# Fitting an antibody to the charged strands of Imm1

How does a binder grip a surface where acids and bases alternate beside exposed aromatic rings? Charged groups need partners to repay the cost of shedding water, while rings need close packing. Immunity protein Imm1 from Streptomyces ipomoeae poses both problems.

The target, possibly one domain of the protein: MLARYFDPEADEPRERTVTDAAEVATLLVELTGMGAGSGRGAPALELEADNGSALSIGPTPHGDVLLWTDPLEDTFHSIGDRSREGTVVFDYFGSYTEVPMESVVPRELALGAARAFLTTGSPVTEELTFEPD

The starting antibody Fv: VH: EVQLQESGPSLVKPSQTLSLTCSVTGDSVTSGSWSWIRKFPGNKLEYMGYINDDGNTYYHPSLKSRISITRDTSKNQYYLQLNSVTTEDTATYYCASNSARVWGAGTTVTVSS VL: DIVLTQSPATLSVTPGDSVSLSCRASQSVKHFLHWYQQKSHESPRLLIKYTDQLHSGIPSRFSGSGSGTDFTLSINSVETEDFGMYFCQQDRRRRYTFGGGTKLEIK

Backbone model:
């Protein structure tokens, strides 16, 4: 499956093929390390399925934000703890992206969604809530 | 700075295989994605396909039965093969870096009997 | 495939005129829309990336705007070196596509 992210140091997009969640996890660790100097937070990782859907994972110091576009172009976001206030920031392909803290989920749940997406083309799991934008 | 240069024949007969080489300097062909793009008479651009950093390829569906993109990492080159060409394959062919968004100078290929 | 439709097909201008070139996508490409210039006998040159980001070394008379399906390249006070073809390109989906181009020519 194609994985894409924006390299803020090179000011260029990067593309890689990933086949399992372990490769996604390794890449998310790399991306978290990249974001310190950009002023836009860490770069998001975007997975593109053959069915036309995409899963974006925005790493933050508080966990990950998941954005999902389904094959019909409807958009969804992850929900973690709704009682959390404030916002988090990540870099979506050069775009400063600020989202509510309630959208942040633990890395292990984000990787579960990535595993489902790699396997089925859908990030939906029993453990993670997506809501319409 | 990334630079790309296409090389190969300017004339190919119908039913033959078109083979082109892209020589890359200023970056490694194992870093990022490297594409072939062609411009037809009348200025229509077609994105033919690309080769990723891991060697996996992605092709336009209309070309999938005839196209092959490969690389030689020791020479820092990548290649286009287009089988069973017709006069409709007459175009200027470009290699390009997807990451840097830099194109080669292009090479014009005419398919004629 | 995502179809990019550029208009007009040809634009005849006098140096010093300000112009706008349109690119419309058949479905949303978010901000993943880029502009190239190709002069006669040259390779395409990146002008604008990600809708509105001016590429390094490109004169500030070039600018981009839009989002989703409707995009514009603007040239403020056209100079004689600006003649040539202008293409939009999208990379939101892995089957990258190009617009049909706008030819900018001297009046």
């Amino acid at each position: 499956m194609l994985a894409r992210y924006f390299d803020p140091e090179a000011d260029e997009p990067r593309e890689r093929t990933v086949t399992d969640a372990a490769e996604v996890a390794t890449l998310l660790v790399e991306l978290t390390g990249m974001g310190a100097g950009s002023g836009r937070g860490a770069p998001a990782l975007e997975l593109e399925a053959d069915n036309g859907s995409a899963l974006s994972i925005g790493p933050t110091p508080h966990g990950d934000v998941l954005l999902w576009t389904d094959p019909l172009e409807d958009t969804f976001h992850s929900i973690g703890d709704r009682s959390r206030e404030g916002t988090v920031v990540f870099d979506y392909f050069g775009s400063y992206t600020e989202v509510p803290m309630e959208s942040v989920v633990p890395r292990e749940l984000a990787l579960g969604a990535a595993r489902a997406f790699l396997t089925t083309g859908s990030p939906v799991t029993e453990e993670l809530t997506f809501e319409p934008d | 700075e990334v630079q790309l240069q296409e090389s190969g024949p300017s004339l190919v007969k119908p039913s033959q295989t078109l083979s082109l080489t892209c020589s890359v300097t200023g970056d490694s062909v194992t870093s990022g994605s490297w594409s072939w793009i062609r411009k037809f008479p009348g200025n229509k651009l077609e994105y033919m396909g690309y080769i990723n950093d891991d060697g996996n390829t992605y092709y336009h569906p209309s070309l999938k039965s005839r196209i092959s993109i490969t690389r030689d990492t020791s020479k820092n080159q990548y290649y286009l093969q287009l089988n069973s060409v017709t006069t409709e394959d007459t175009a200027t062919y470009y290699c390009a870096s997807n990451s840097a968004r830099v194109w080669g100078a292009g090479t014009t290929v005419t398919v004629s009997s | 495939d995502i179809v990019l439709t550029q208009s007009p097909a040809t634009l005849s201008v006098t140096p010093g005129d300000s112009v706008s070139l349109s690119c419309r996508a058949s479905q949303s490409v978010k901000h993943f829309l880029h502009w190239y210039q190709q002069k006669s006998h040259e390779s395409p040159r990146l002008l604008i990336k990600y809708t509105d980001q001016l590429h390094s070394g490109i004169p500030s008379r070039f600018s981009g705007s839009g989002s989703g399906t409707d995009f514009t390249l603007s040239i403020n006070s056209v100079e004689t070196e600006d003649f040539g073809m202008y293409f939009c390109q999208q990379d939101r989906r892995r089957r990258y596509t190009f617009g049909g181009g706008t030819k900018l020519e001297i009046k």

All structures and outcomes here come from computer prediction, with nothing measured at the bench. Each step mutates the template, meaning the best design so far. Antibody residues are marked heavy or light and numbered sequentially along each chain; unmarked residues belong to the target.

## The light chain, from Glu73 to Asp11

What happens with light K30L, R92Y and R93N? Binding is predicted to weaken greatly, and the model cannot place the variant reliably. In the template, light Lys30 only grazes the target, but both CDR-L3 arginines form salt bridges with Glu73. Removing three positive charges near this acid may be the cost.

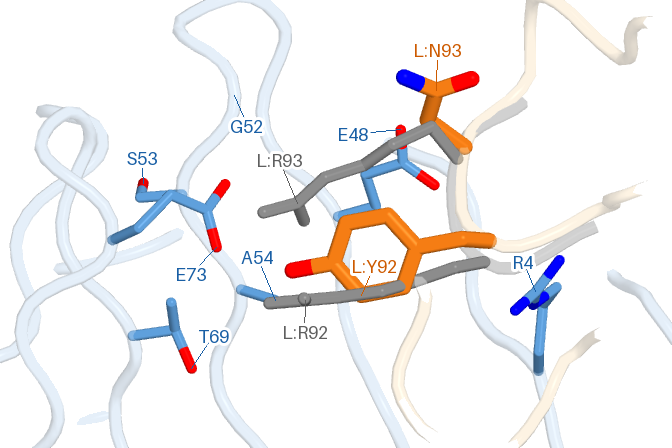
Light R92Y and R93N, laid onto the template's pose near Arg4, Glu48 and Glu73, with old side chains gray, new ones orange and target residues blue. Here and below, any dashes link polar atoms that lie close in one sampled model; a bond that most other predictions lack is treated as absent in the text.

How does light H31N fare alone? It ranks far worse, with no trustworthy pose. In CDR-L1, light His31 hydrogen-bonds to the backbone of Tyr92 and Phe93 and rests against Tyr92 and Ser95. The smaller asparagine may offer too little packing in this template.

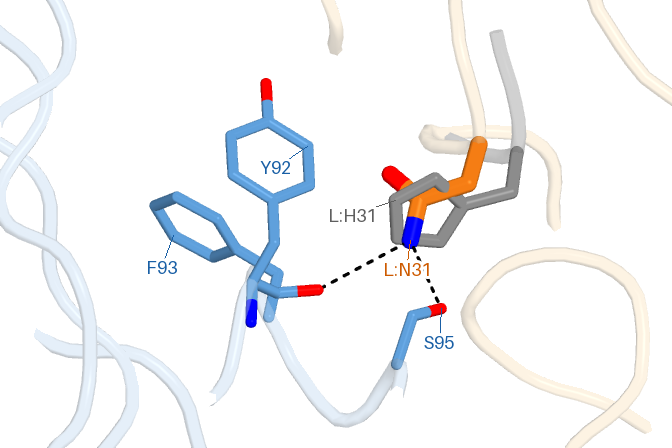
Light H31N beside Tyr92, Phe93 and Ser95.

What does light Q53R do in CDR-L2? It is predicted to strengthen binding and joins the template. The glutamine merely brushes Gly94, whereas arginine forms a salt bridge with Asp11. Heavy Arg101 and light Lys49 also gain bridges to Glu12, although light Tyr50 leaves Phe6. Positive charge appears to suit these neighboring acids.

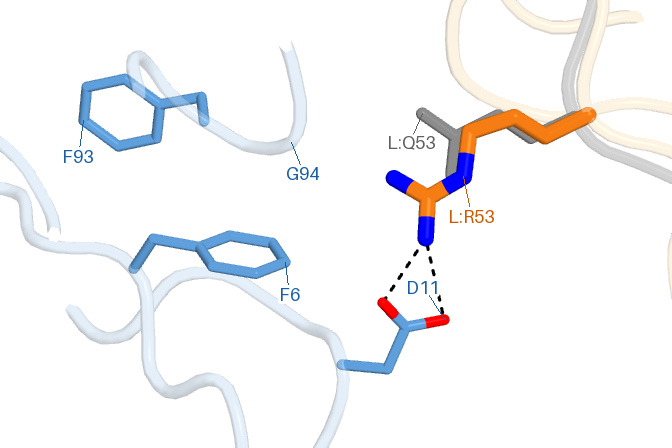
Light Q53R with Phe6, Asp11, Phe93 and Gly94.

And light F32H? The variant is far less likely to bind, by the model, and its position is uncertain. Light Phe32 lies against Tyr92 and Phe93; a smaller, more polar ring may cover them less well in these surroundings.

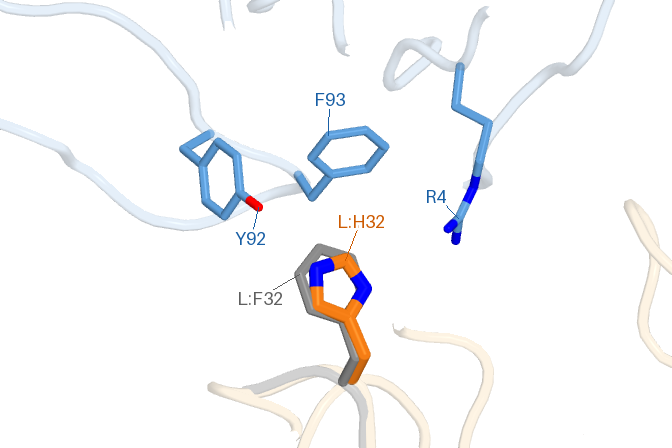
Light F32H near Arg4, Tyr92 and Phe93.

## The heavy loops and the aromatic patch

What if light H31N comes with heavy S99G and A100S? The set is expected to hurt. Light Asn31 keeps the backbone hydrogen bonds and adds one to Ser95, but gives up packing against Phe93. The two CDR-H3 positions make little contact, yet both salt bridges to Glu12 disappear, which may contribute.

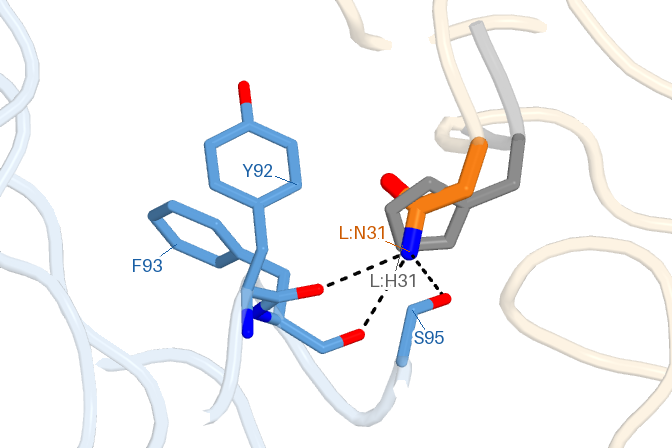
Light H31N with Tyr92, Phe93 and Ser95.

How do heavy N52I, D53E and S99G perform? They rank better and are carried forward. Heavy Ile52 extends the asparagine's packing from Glu15 to Arg16, and heavy Glu53, longer than aspartate, reaches Arg14 for a salt bridge. Heavy Gly99 has no lasting contact, while heavy Ser33 gains a hydrogen bond to Glu15. Better coverage of this strand plausibly helps, though no single mutation can be credited.

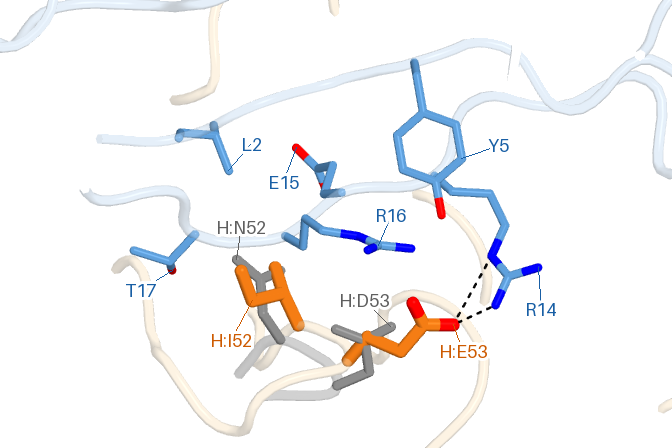
Heavy N52I and D53E along Arg14, Glu15, Arg16 and Thr17.

What follows from heavy Y58F with light K30F and F32H? Predicted binding weakens sharply. Heavy Phe58 preserves the contact with Leu2, but light Phe30 loses the lysine's hydrogen bond and packing with Tyr92, and light His32 packs only against Phe93. The loosened hold on Tyr92 is a likely cause.

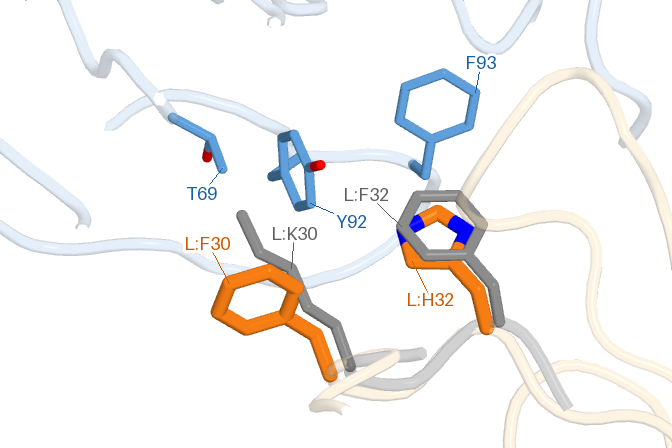
Light K30F and F32H near Thr69, Tyr92 and Phe93.

What about heavy D54T with light K30G and R93S? These are expected to hurt badly. Heavy Thr54 trades the aspartate's hydrogen bonds to Thr17 for packing against Arg16. Light Gly30 lets go of Tyr92, and light Ser93 loses the arginine's links to Glu73 and the Gly52 backbone. Any of these losses could matter.

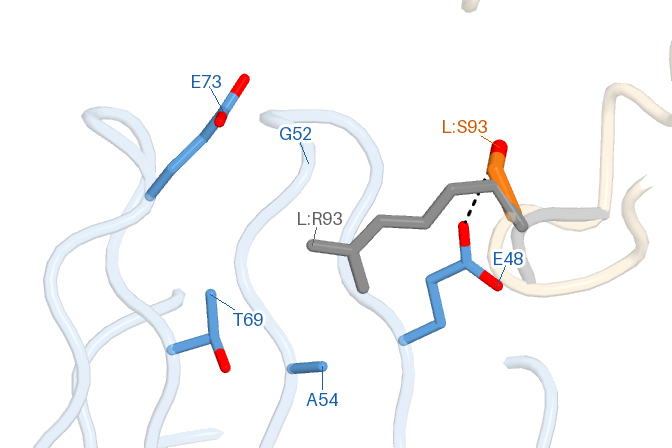
Light R93S near Glu48, Gly52 and Glu73.

## CDR-H2 and the strand around Glu15

What does heavy D54N do alone? It ranks far worse. Asparagine still hydrogen-bonds to Thr17 but loses the bond to its backbone, and light Arg94 loses a backbone bond to Glu48. With shape nearly unchanged, aspartate's charge and two accepting oxygens probably matter here.

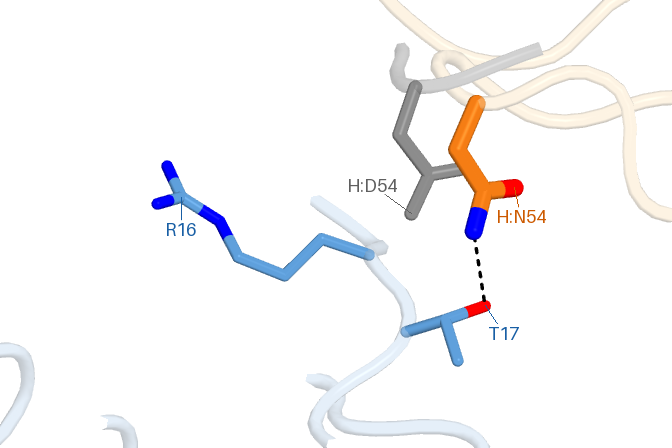
Heavy D54N beside Arg16 and Thr17.

How does the model judge heavy I52E and Y58L with light K30Q? It finds binding much less likely. Heavy Glu52 bonds to the Thr17 backbone but stops packing against Glu15, perhaps repelled by it, and heavy Ser33 and Asp54 lose hydrogen bonds. Heavy Leu58 scarcely reaches Leu2, while light Gln30 keeps the hydrogen bond to Tyr92 without the packing.

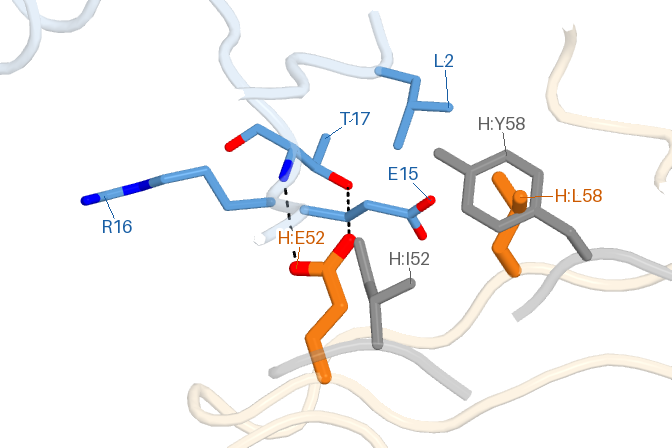
Heavy I52E and Y58L with Leu2, Glu15, Arg16 and Thr17.

Where do heavy Y50R, I52H and N56H lead? The ranking is essentially unchanged, so the template stays. Heavy Arg50 replaces tyrosine's hydrogen bond to Glu15 with a salt bridge, and heavy His52 bonds to that acid too. However, heavy positions 54 and 56 each lose a hydrogen bond to Thr17, so gains and losses may cancel.

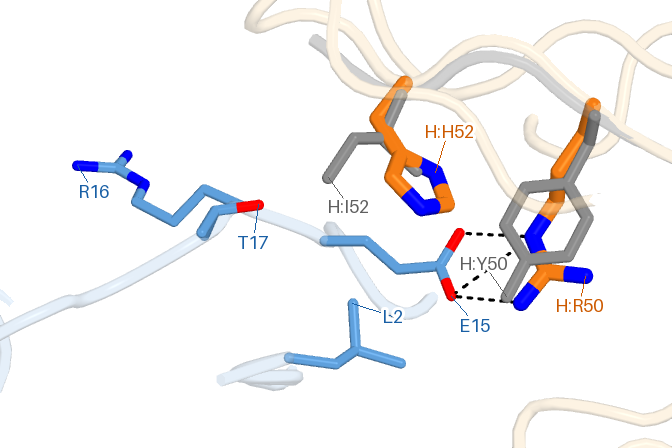
Heavy Y50R and I52H with Leu2, Glu15, Arg16 and Thr17.

## Around Glu12, Tyr92 and Arg4

What comes of heavy G32R with light H31N and F32H? Together they are predicted to strengthen binding, and they enter the template. Where glycine offered almost nothing, heavy Arg32 packs against Glu12 and forms a salt bridge with it, despite nearby Arg14. Light Asn31 keeps the backbone bonds, and light His32 now hydrogen-bonds to Tyr92 while touching both rings. Each light mutation ranked far worse alone in earlier templates, so their effects seem to depend on context.

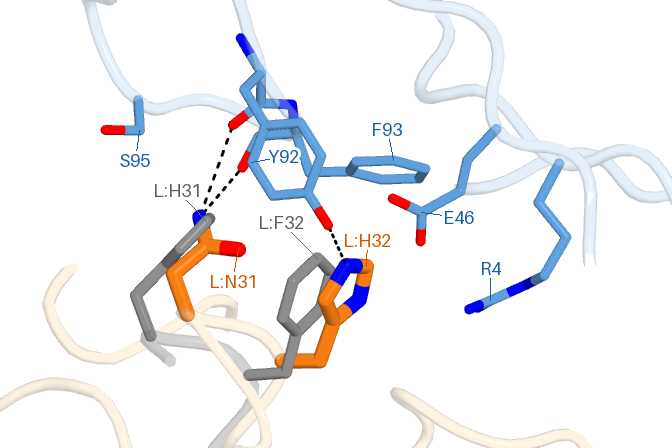
Light H31N and F32H with Tyr92, Phe93 and Ser95.

What is the effect of heavy D54Y with light Y50D and D91E? A large loss of binding is predicted. Heavy Tyr54 packs against Arg16 but abandons Thr17. Light Asp50 lacks the ring that covered Phe6 and Phe93, and light Glu91 loses both the salt bridge and the backbone bond to Arg4. Keeping a charge does not guarantee keeping its geometry.

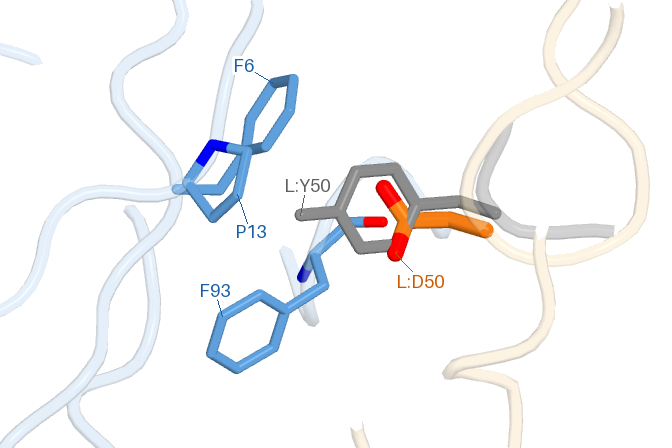
Light Y50D near Phe6, Pro13 and Phe93.

How about heavy R32I with light S28N and H32Q? This variant ranks far worse. Heavy Ile32 cannot pair with Glu12, and light Gln32 retains the hydrogen bond to Tyr92 but loses packing against both rings. Light position 28 has no stable contact either way, so suspicion falls on the other two.

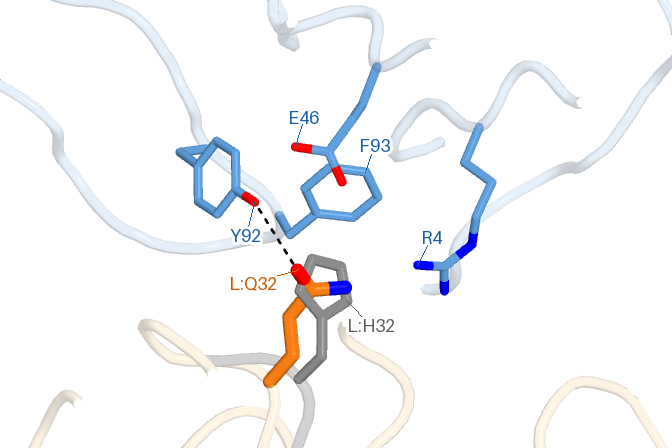
Light H32Q near Arg4, Glu46, Tyr92 and Phe93.

What do heavy R32K and Y50P do with light R92Q? They are expected to hurt. Heavy Lys32 keeps the Glu12 salt bridge without arginine's packing. Heavy position 50 and light position 92 only skim the target before and after, but light Asp91 loses its bridge to Arg4, so part of the cost may be indirect.

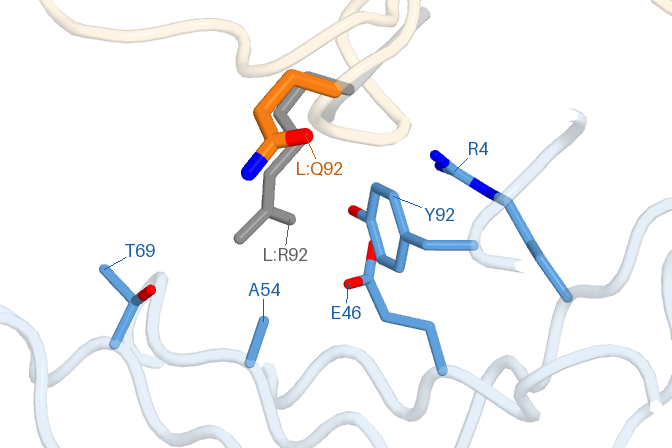
Light R92Q near Arg4, Glu46, Thr69 and Tyr92.

How does heavy S33R fare in CDR-H1? It is far less likely to bind, by the model. Arginine replaces serine's hydrogen bond to Glu15 with a salt bridge and packing. These contacts do not explain the drop, though the extra bulk may be hard to accommodate.

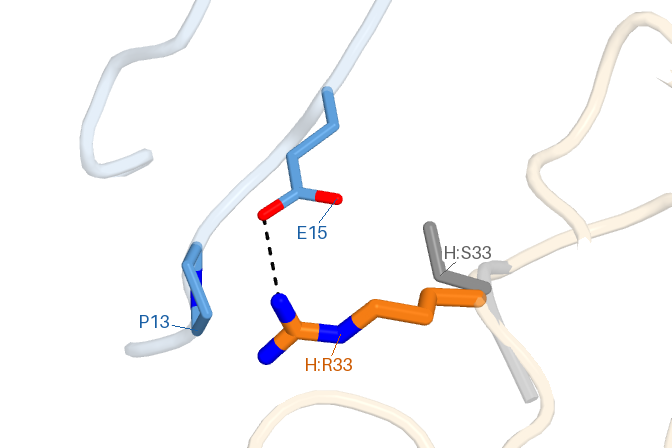
Heavy S33R beside Pro13 and Glu15.

## What the target wants

The best design carries heavy G32R, N52I, D53E and S99G with light H31N, F32H and Q53R. It ranks far better than the start, and its interface is predicted with confidence.

Its sequence: VH: EVQLQESGPSLVKPSQTLSLTCSVTGDSVTSRSWSWIRKFPGNKLEYMGYIIEDGNTYYHPSLKSRISITRDTSKNQYYLQLNSVTTEDTATYYCASNGARVWGAGTTVTVSS VL: DIVLTQSPATLSVTPGDSVSLSCRASQSVKNHLHWYQQKSHESPRLLIKYTDRLHSGIPSRFSGSGSGTDFTLSINSVETEDFGMYFCQQDRRRRYTFGGGTKLEIK

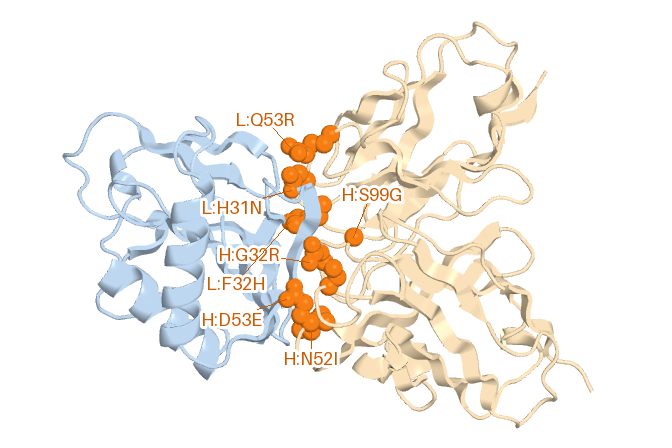
The whole final complex, with the target pale blue, the binder pale orange and side chains that differ from the start as orange spheres.

The predictions favor matching charges along the strand from Asp11 to Thr17: arginine at light 53 for Asp11, arginine at heavy 32 for Glu12, and glutamate at heavy 53 for Arg14 and Arg16. They also favor a small serine at heavy 33, packing from isoleucine at heavy 52, and aspartate at heavy 54 for Thr17. The clearest evidence, from single mutations, concerns light 53, heavy 33 and heavy 54.

Around Phe6, Tyr92 and Phe93, the preferred designs keep rings at light 32 and 50, backbone hydrogen bonds from light 31, and lysine at light 30. In CDR-L3, light Asp91, Arg93 and Arg94 pair with Arg4, Glu73 and Asp50, respectively.

The model argues against neutralizing heavy Asp54, putting arginine at heavy 33, or introducing light Asn31 or His32 in isolation. A new salt bridge does not ensure a predicted gain, so judge each mutation together with its neighbors.